The target is thioredoxin from Bacteroidota.

Target sequence: MKKTIVLLAMVTILFACVNDKKEKEQDAEEIEAETEMAIEDMPILLGVQNRKTIQSKPYSAWFTKNYMYQPDQKSLAVLNKSLEGITITIFMGTWCEDSQLQVPALYGILDAIKYDSEKVTLITVSEDKETPEGLEKGMDIQYVPTIILFKNGKEIGRIVEAPVETLEADLVKIANGEAYKHTYEE

Starting minibinder sequence: NPELERLAALIKKLMGEAGLNRFLSAVQIVADEPDPEERNQMREILKEQVAKYIKNEPEAQKRFIDVAFQ

The predicted pose of the binder on its target:
């Protein structure tokens, strides 16, 4: 409830000056006040993050909920072996519902198999999918979340926005070098 | 905590070793939150999610989970 309401309130309040997409008959000053309050409730993070930041207030409600995603046991049984020698880079937006859904679930999967946390890089981006230091440049980040797997310093595949099948099944396919096309590939 | 240990054993039986690892990590994530109001909210969320995975008897499940998280 709180995280969904905050996201909706942030979007609504951020567009108070247009006052065009709501059938609300509220005072413009009241709408602007709600926008300011919603922005302060869940700030947009930018750059390299420690996962503990999104595990804590004010992100903790959606992180805790979505962390408990129950992955397929068959995929989990092989995933630790499949991920040997692999590193993972995550681009996400703390403002993005798909990121709020998928990134905590991914951490739940990785923790379930005791994947080495030092092999995961978390990068948070603006609504334009940018960071102040340009960490996204050359990475072709068009949607968030984007979860990229690397082996021997080379990208071997990525999950873009949402998995095609499931997070764990898609990870196994990419990690094993199987044929894989993400949501936006033909 | 003996009740938490019983819940952990039930989770391992239902969700395997991997499910137990994730559950223990989730408990630690909640414990690490320094704000007591936020920590209580996170605890209630965790209880709710765990209850979805224990399908035997909803009221008994809720009582067991409530005791285990005290």
């Amino acid at each position: 409830m709180k995280k969904t309401i905050v996201l909706l309130a942030m979007v609504t309040i951020l567009f108070a000056c247009v006052n065009d997409k709501k059938e609300k008959e509220q005072d413009a000053e009241e709408i602007e006040a709600e926008t300011e309050m919603a922005i302060e409730d869940m700030p947009i993070l930018l750059g390299v993050q420690n996962r503990k930041t999104i595990q804590s207030k004010p992100y903790s409600a959606w992180f805790t909920k979505n962390y408990m995603y129950q992955p397929d046991q068959k995929s989990l049984a092989v995933l630790n072996k499949s991920l040997e020698g692999i590193t993972i880079t995550i681009f996400m937006g703390t403002w993005c519902e798909d990121s709020q859904l998928q990134v905590p679930a991914l951490y739940g999967i990785l923790d379930a198999i005791k994947y080495d946390s030092e092999k995961v890089t978390l990068i948070t981006v603006s609504e334009d999918k940018e960071t102040p230091e340009g960490l996204e440049k050359g990475m072709d980040i068009q949607y968030v979340p984007t979860i990229i797997l690397f082996k021997n310093g080379k990208e071997i595949g990525r999950i873009v926005e949402a998995p095609v099948e499931t997070l764990e099944a898609d990870l196994v396919k990419i990690a094993n070098g199987e044929a894989y096309k993400h949501t936006y590939e033909e | 905590n003996p009740e938490l240990e019983r819940l952990a054993a039930l989770i391992k039986k239902l969700m395997g070793e991997a499910g137990l690892n994730r559950f223990l990590s989730a408990v630690q994530i909640v414990a690490d939150e320094p704000d007591p109001e936020e920590r209580n909210q996170m605890r209630e969320i965790l209880k709710e999610q765990v209850a979805k995975y224990i399908k035997n008897e909803p009221e008994a499940q809720k009582r067991f989970i409530d005791v285990a998280f005290q």

All structures here are computer models, and the effects on binding are estimates drawn from them that no experiment has checked.

The first variant, Y53E, was expected to leave affinity about level with the starting design. Y53, in a binder loop, had rested against target M68 and Q70 and hydrogen bonded to their backbone. Glutamate only grazed them, while binder R22 picked up a bond to the M68 backbone, which may have compensated. The start remained the running best.

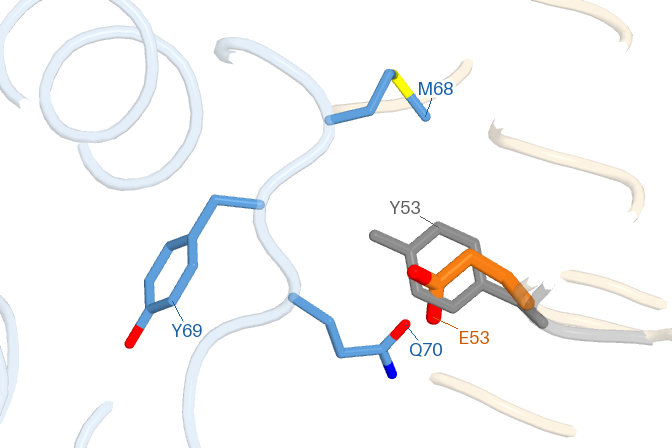
Y53E near target M68, Y69 and Q70, with the old side chain in gray, the new one in orange and target residues in blue. Dashes in these pictures mark polar contacts in a single prediction; the description keeps to bonds found in a majority of the models.

A18K+E33Y+Y53E was expected to reduce affinity sharply. Binder A18, in helix 2, had nestled against target L76 and A112, and loop residue E33 had bonded to the backbone of target K57. The variant could not be placed reliably on the target. Since Y53E alone was tolerated, suspicion fell on the other swaps, perhaps a long lysine crowding the alanine's spot.

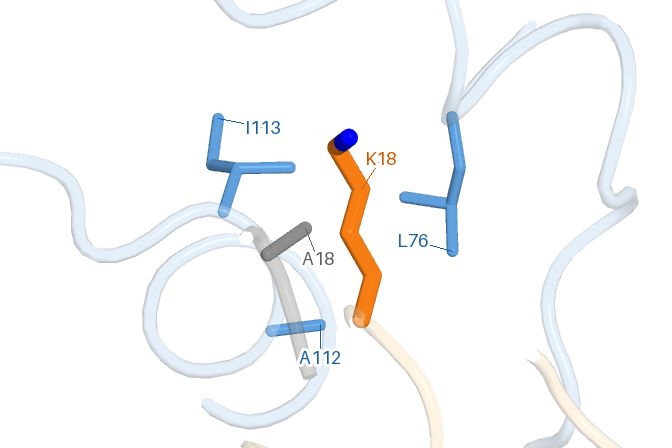
A18K beside target L76, A112 and I113.

R22Y on its own brought a large expected reduction in affinity. The helix 2 arginine had lain along target Y67, Q70, G108 and A112 and hydrogen bonded to the Y69 backbone. Tyrosine bonded to the M68 backbone instead, the binder shifted, and contacts with target K57, S60 and A61 were lost. A rigid ring apparently could not follow the arginine's path.

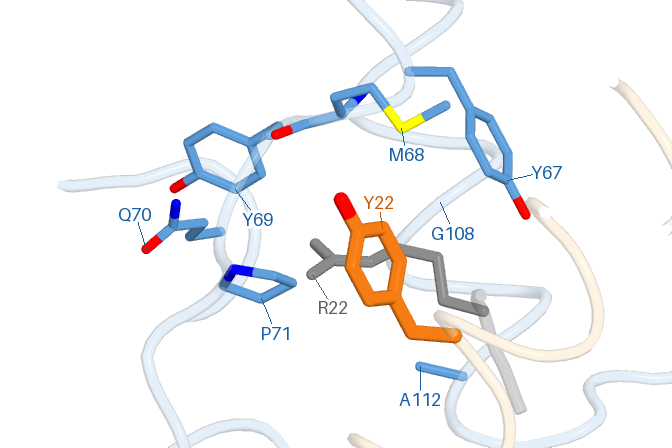
R22Y among target Y67 to P71, G108 and A112.

With R6E+R22Q+Y53F, expected affinity hardly moved, and the swaps were not kept. Despite a shift in pose, binder Q22 preserved the bond to the target's Y69 backbone and added bonds to the Y67 backbone and Q70. F53 still touched M68 and Q70, and position 6 had no lasting target contact. This suggested that hydrogen bonding at position 22 mattered more than positive charge.

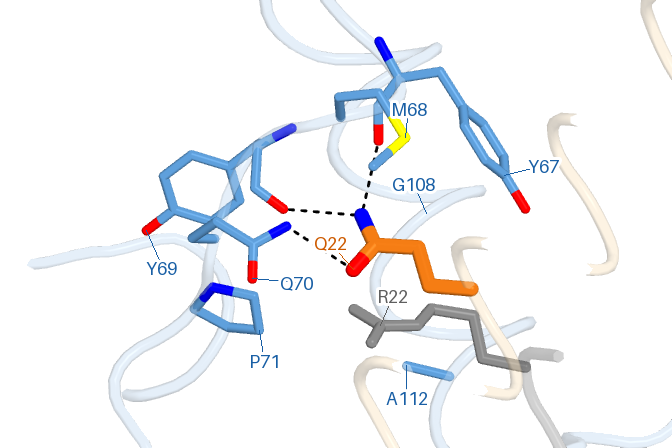
R22Q with target Y67 to P71, G108 and A112.

N21D was expected to reduce affinity. Binder N21, in helix 2, had touched target A112 and K114 and bonded to the A112 backbone. Aspartate traded this for a salt bridge to K114, the pose moved, and binder S25 left target D111. Unlike asparagine, aspartate cannot donate a hydrogen bond to a backbone carbonyl, and the new charge pair seemingly did not cover that loss.

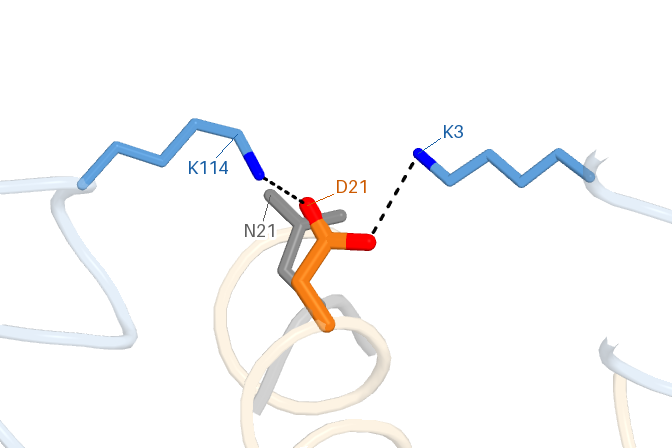
N21D near target K3 and K114, with the old binder laid onto the new pose.

For R22L+S25D+M42N, affinity was expected to fall steeply. No dependable binding arrangement emerged, so any explanation rested on the old contacts. Leucine could not make R22's hydrogen bond, aspartate risked repulsion from target D111, and M42 in helix 3 had leaned on target S60. Their separate effects could not be told apart.

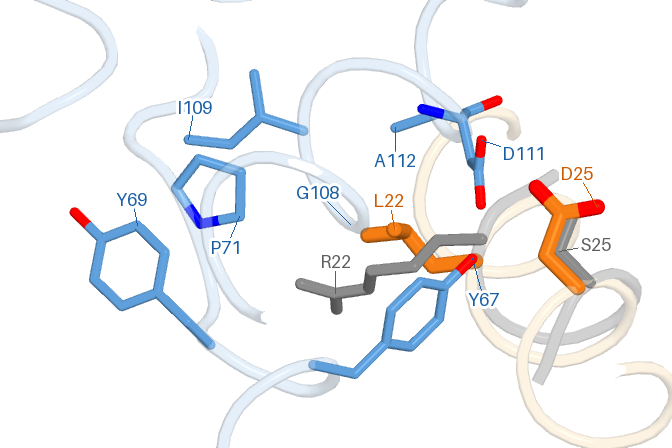
R22L+S25D near target Y67, Y69, G108, D111 and A112, with the variant laid onto the earlier pose.

The single swap A26R was expected to reduce affinity greatly. Binder A26, in helix 2, had sat directly against target Y67, and with arginine there the modeled complex became uncertain. Most likely there was too little room for so long a charged side chain.

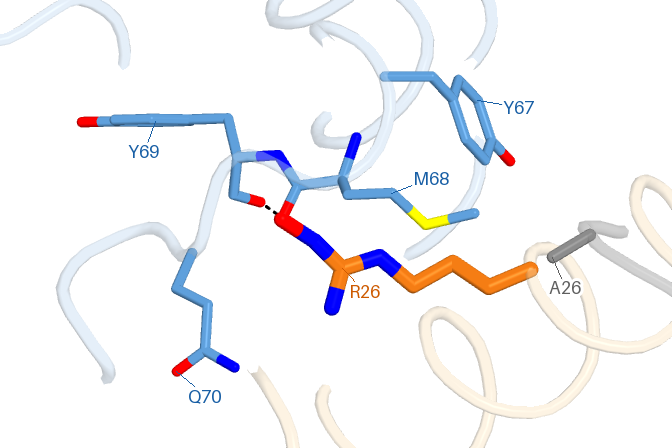
A26R beside target Y67, M68, Y69 and Q70.

E33P+D35N+Y53P was expected to cut affinity heavily, and it yielded no trustworthy placement. Binder loop residues E33 and D35 had held target K57 through a bond to its backbone and a salt bridge. The swaps removed both negative charges, and the prolines may also have distorted their loops.

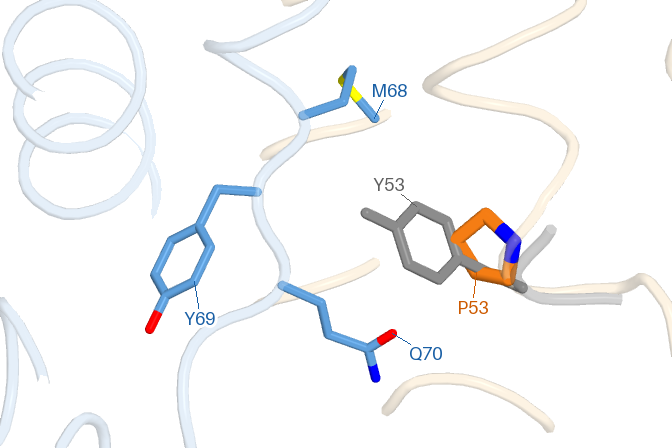
Y53P near target M68, Y69 and Q70, with the variant laid onto the earlier pose.

Next, E33M+I45P+Q49A was expected to reduce affinity by a wide margin. In binder helix 3, I45 had covered target A61, T64 and K65, and Q49 had met K65 and M68. In the shifted complex, P45 made no lasting contact, A49 only brushed Q70, and M33 lay against T64 instead of bonding to K57. Proline could also have disrupted the helix, though it was not tried alone.

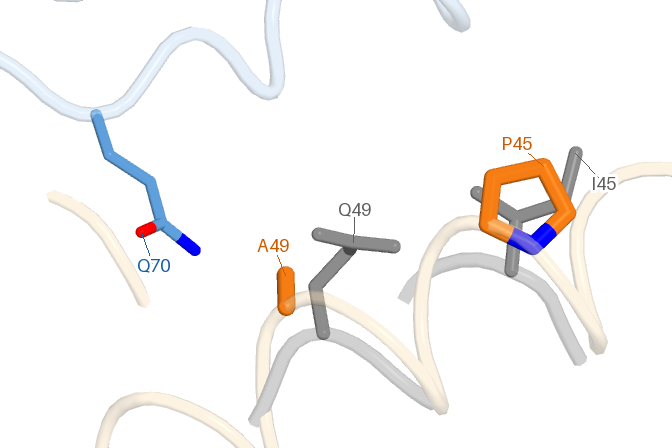
I45P+Q49A near target Q70, with the old binder laid onto the new pose.

M42S left expected affinity essentially unchanged and was not adopted. The binder's methionine had rested on target S60, whereas serine only skimmed S60 and T64 in a shifted pose. That contact evidently contributed little.

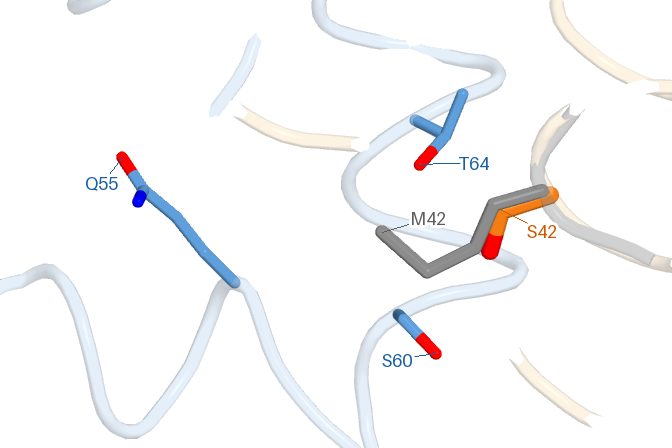
M42S near target Q55, S60 and T64.

Y53F alone was expected to have little effect on affinity, so the start stayed the running best. Without the hydroxyl, the binder's ring lost its bonds to the target's M68 and Q70 backbone but still lay against Q70. As with Y53E, those bonds looked dispensable.

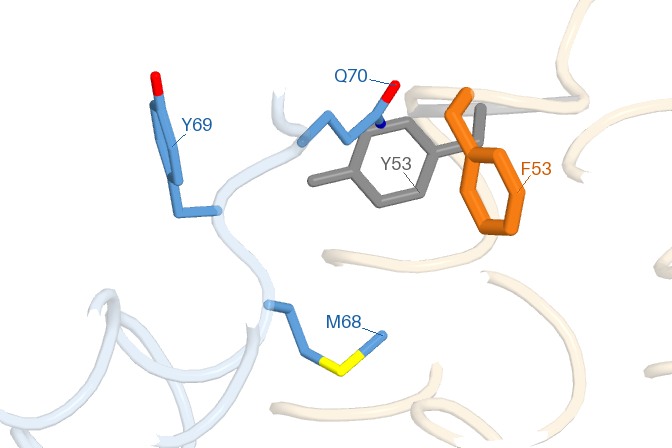
Y53F beside target M68, Y69 and Q70.

A major reduction in affinity was expected from R22F. Phenylalanine touched target Y67, M68, G108 and A112 but could not bond to the Y69 backbone. The binder moved, its E33 let go of target K57, and its E38 and M42 left S60. The resemblance to R22Y suggested that aromatic bulk here pushed distant contacts out of register.

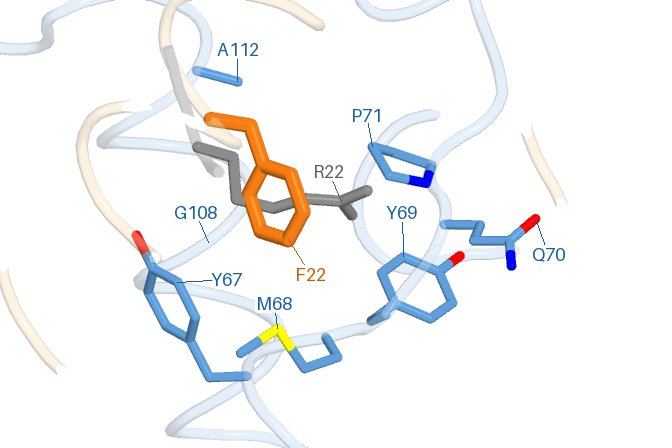
R22F among target Y67 to P71, G108 and A112.

Q41R+Y53F+K62L was expected to enhance affinity and became the running best. The pose shifted, but the swapped residues gained no contacts. Binder position 41, in helix 3, grazed target A61 before and after, F53 kept only Q70, and position 62, in helix 4, stayed off the target. Y53F alone had been neutral, which pointed to the other swaps or the combination, but the contacts did not explain the gain.

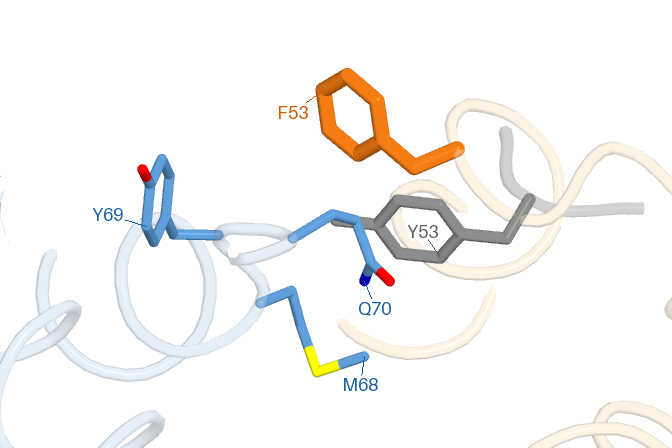
Y53F next to target M68, Y69 and Q70.

Added to that design, A26I+M42L+Q49V was expected to reduce affinity severely. Binder I26 spread beyond target Y67 to T64 and M68, L42 stayed on S60, and V49 kept M68 but lost K65. Binder E38 also stopped resting on S60. The larger residue at 26 may have propped the surfaces apart, although the shorter one at 49 could share the blame.

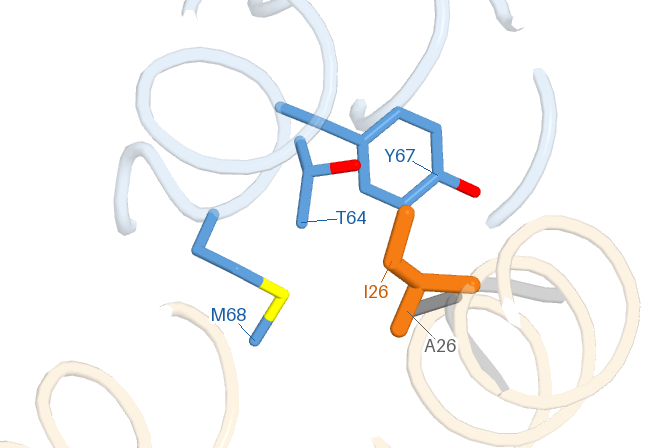
A26I against target T64, Y67 and M68.

A26G was also expected to reduce affinity relative to the running best. Lacking the methyl group, the binder made only faint contact with target Y67 and shifted. Glycine also tends to loosen helices. Taken with the larger replacements, this suggested a space about the size of alanine.

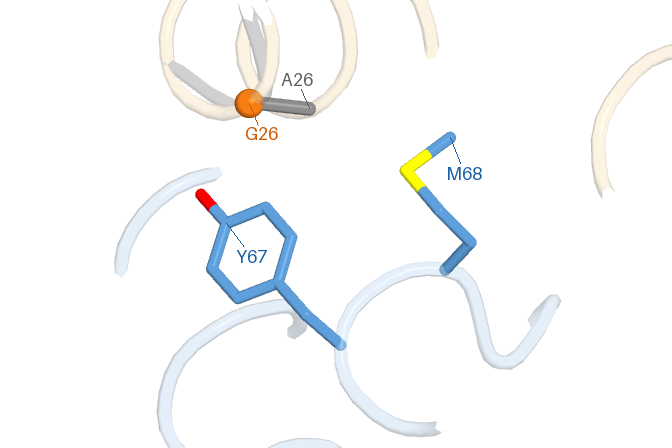
A26G beside target Y67 and M68.

I54P was expected to enhance affinity, and it joined Q41R+Y53F+K62L in the running best. Neither residue at this binder loop position made lasting contact with the target, so contacts offered no explanation. Proline may have stiffened the loop beside F53 in a useful shape.

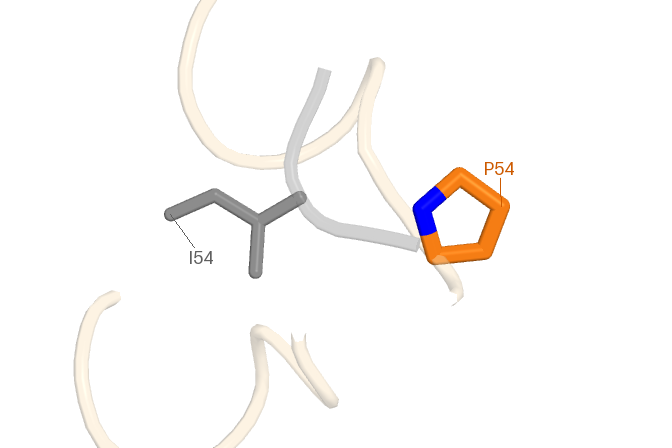
I54P, with the old binder laid onto the new pose and no target residue close enough to draw.

Against that new running best, S25M+A26I+I45W lowered expected affinity. Binder M25 kept target D111 and added Y67, I26 reached T64 as well as Y67, and W45 exchanged A61 for M68. Meanwhile, binder R22, E38 and L46 lost their close fit against target Y67, S60 and M68, respectively. The bulkier side chains seemed to displace existing contacts, with no single swap identifiable as the cause.

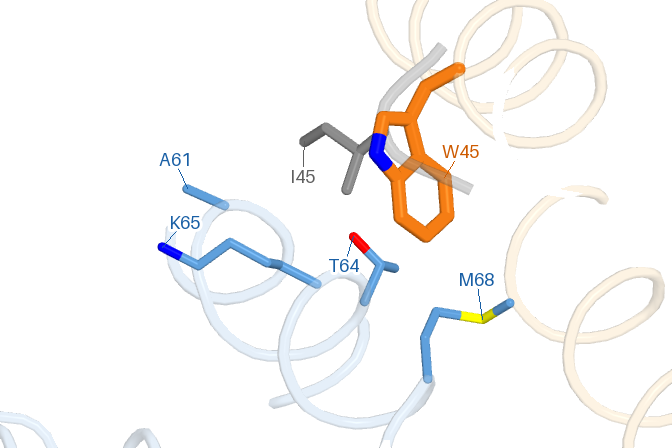
I45W among target A61, T64, K65 and M68.

R22M+I29V+V50A was expected to reduce affinity drastically. In the running best, binder R22 bonded to target Q70 and the backbone of Y67, M68 and Y69. Methionine touched Y69, P71, G108 and A112 but made none of those bonds. V29, in helix 2, kept Q55 but traded Y67 for F63, while position 50, in helix 3, still only grazed M68. The binder shifted and lost contacts at target K57 and S60, echoing the aromatic swaps at 22.

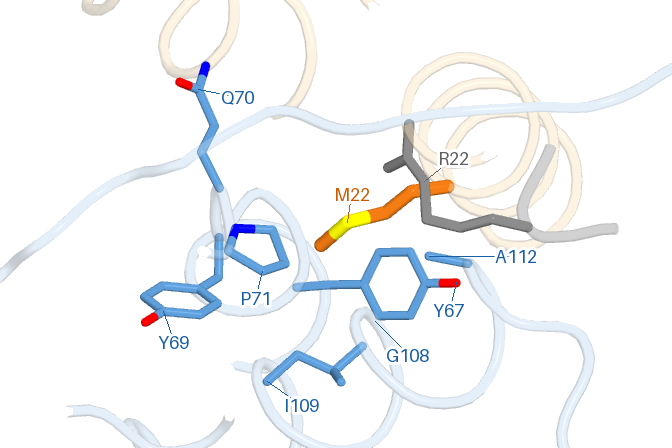
R22M among target Y67, Y69, Q70, P71, G108 and A112.

The best design overall was therefore Q41R+Y53F+I54P+K62L, which had a confidently modeled interface and was expected to enhance affinity greatly over the start.

Final sequence: NPELERLAALIKKLMGEAGLNRFLSAVQIVADEPDPEERNRMREILKEQVAKFPKNEPEAQLRFIDVAFQ

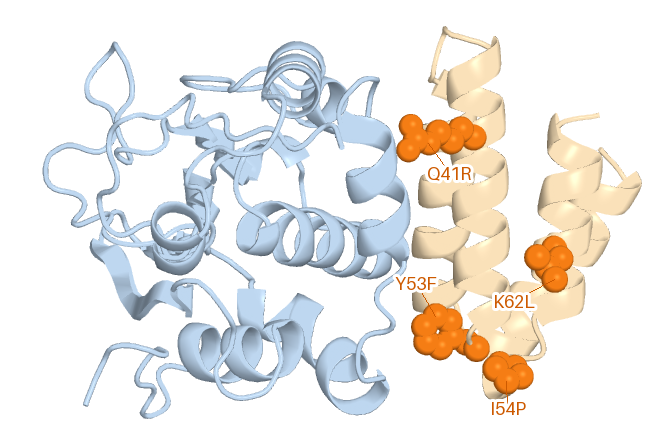
The final complex, with the target in pale blue, the binder in pale orange and side chains that differ from the start as orange spheres.

For this target, the predictions favored an interface carried by binder helices 2 and 3. Position 22 called for a flexible hydrogen bond donor able to reach the target backbone around Y69. Arginine served, glutamine was tolerated in a combination, and every variant with an aromatic or purely hydrophobic residue there fared much worse. Asparagine was preferred to aspartate at 21, by target A112, and alanine to both glycine and arginine at 26, against Y67.

With less certainty, since they were changed only in combinations, the predictions favored keeping binder A18 and S25 small near target A112 and D111, I29 against Q55 and Y67, E33 and D35 acidic by K57, and I45 and Q49 along the A61 to M68 stretch. Binder E38's fit against target S60 was lost in many weaker variants, whereas positions 42 and 53 were forgiving. The main things to avoid appeared to be extra bulk in the interface core and proline in a contacting helix. The predicted gains came from swaps at the rim or away from the target, with the core residues left intact.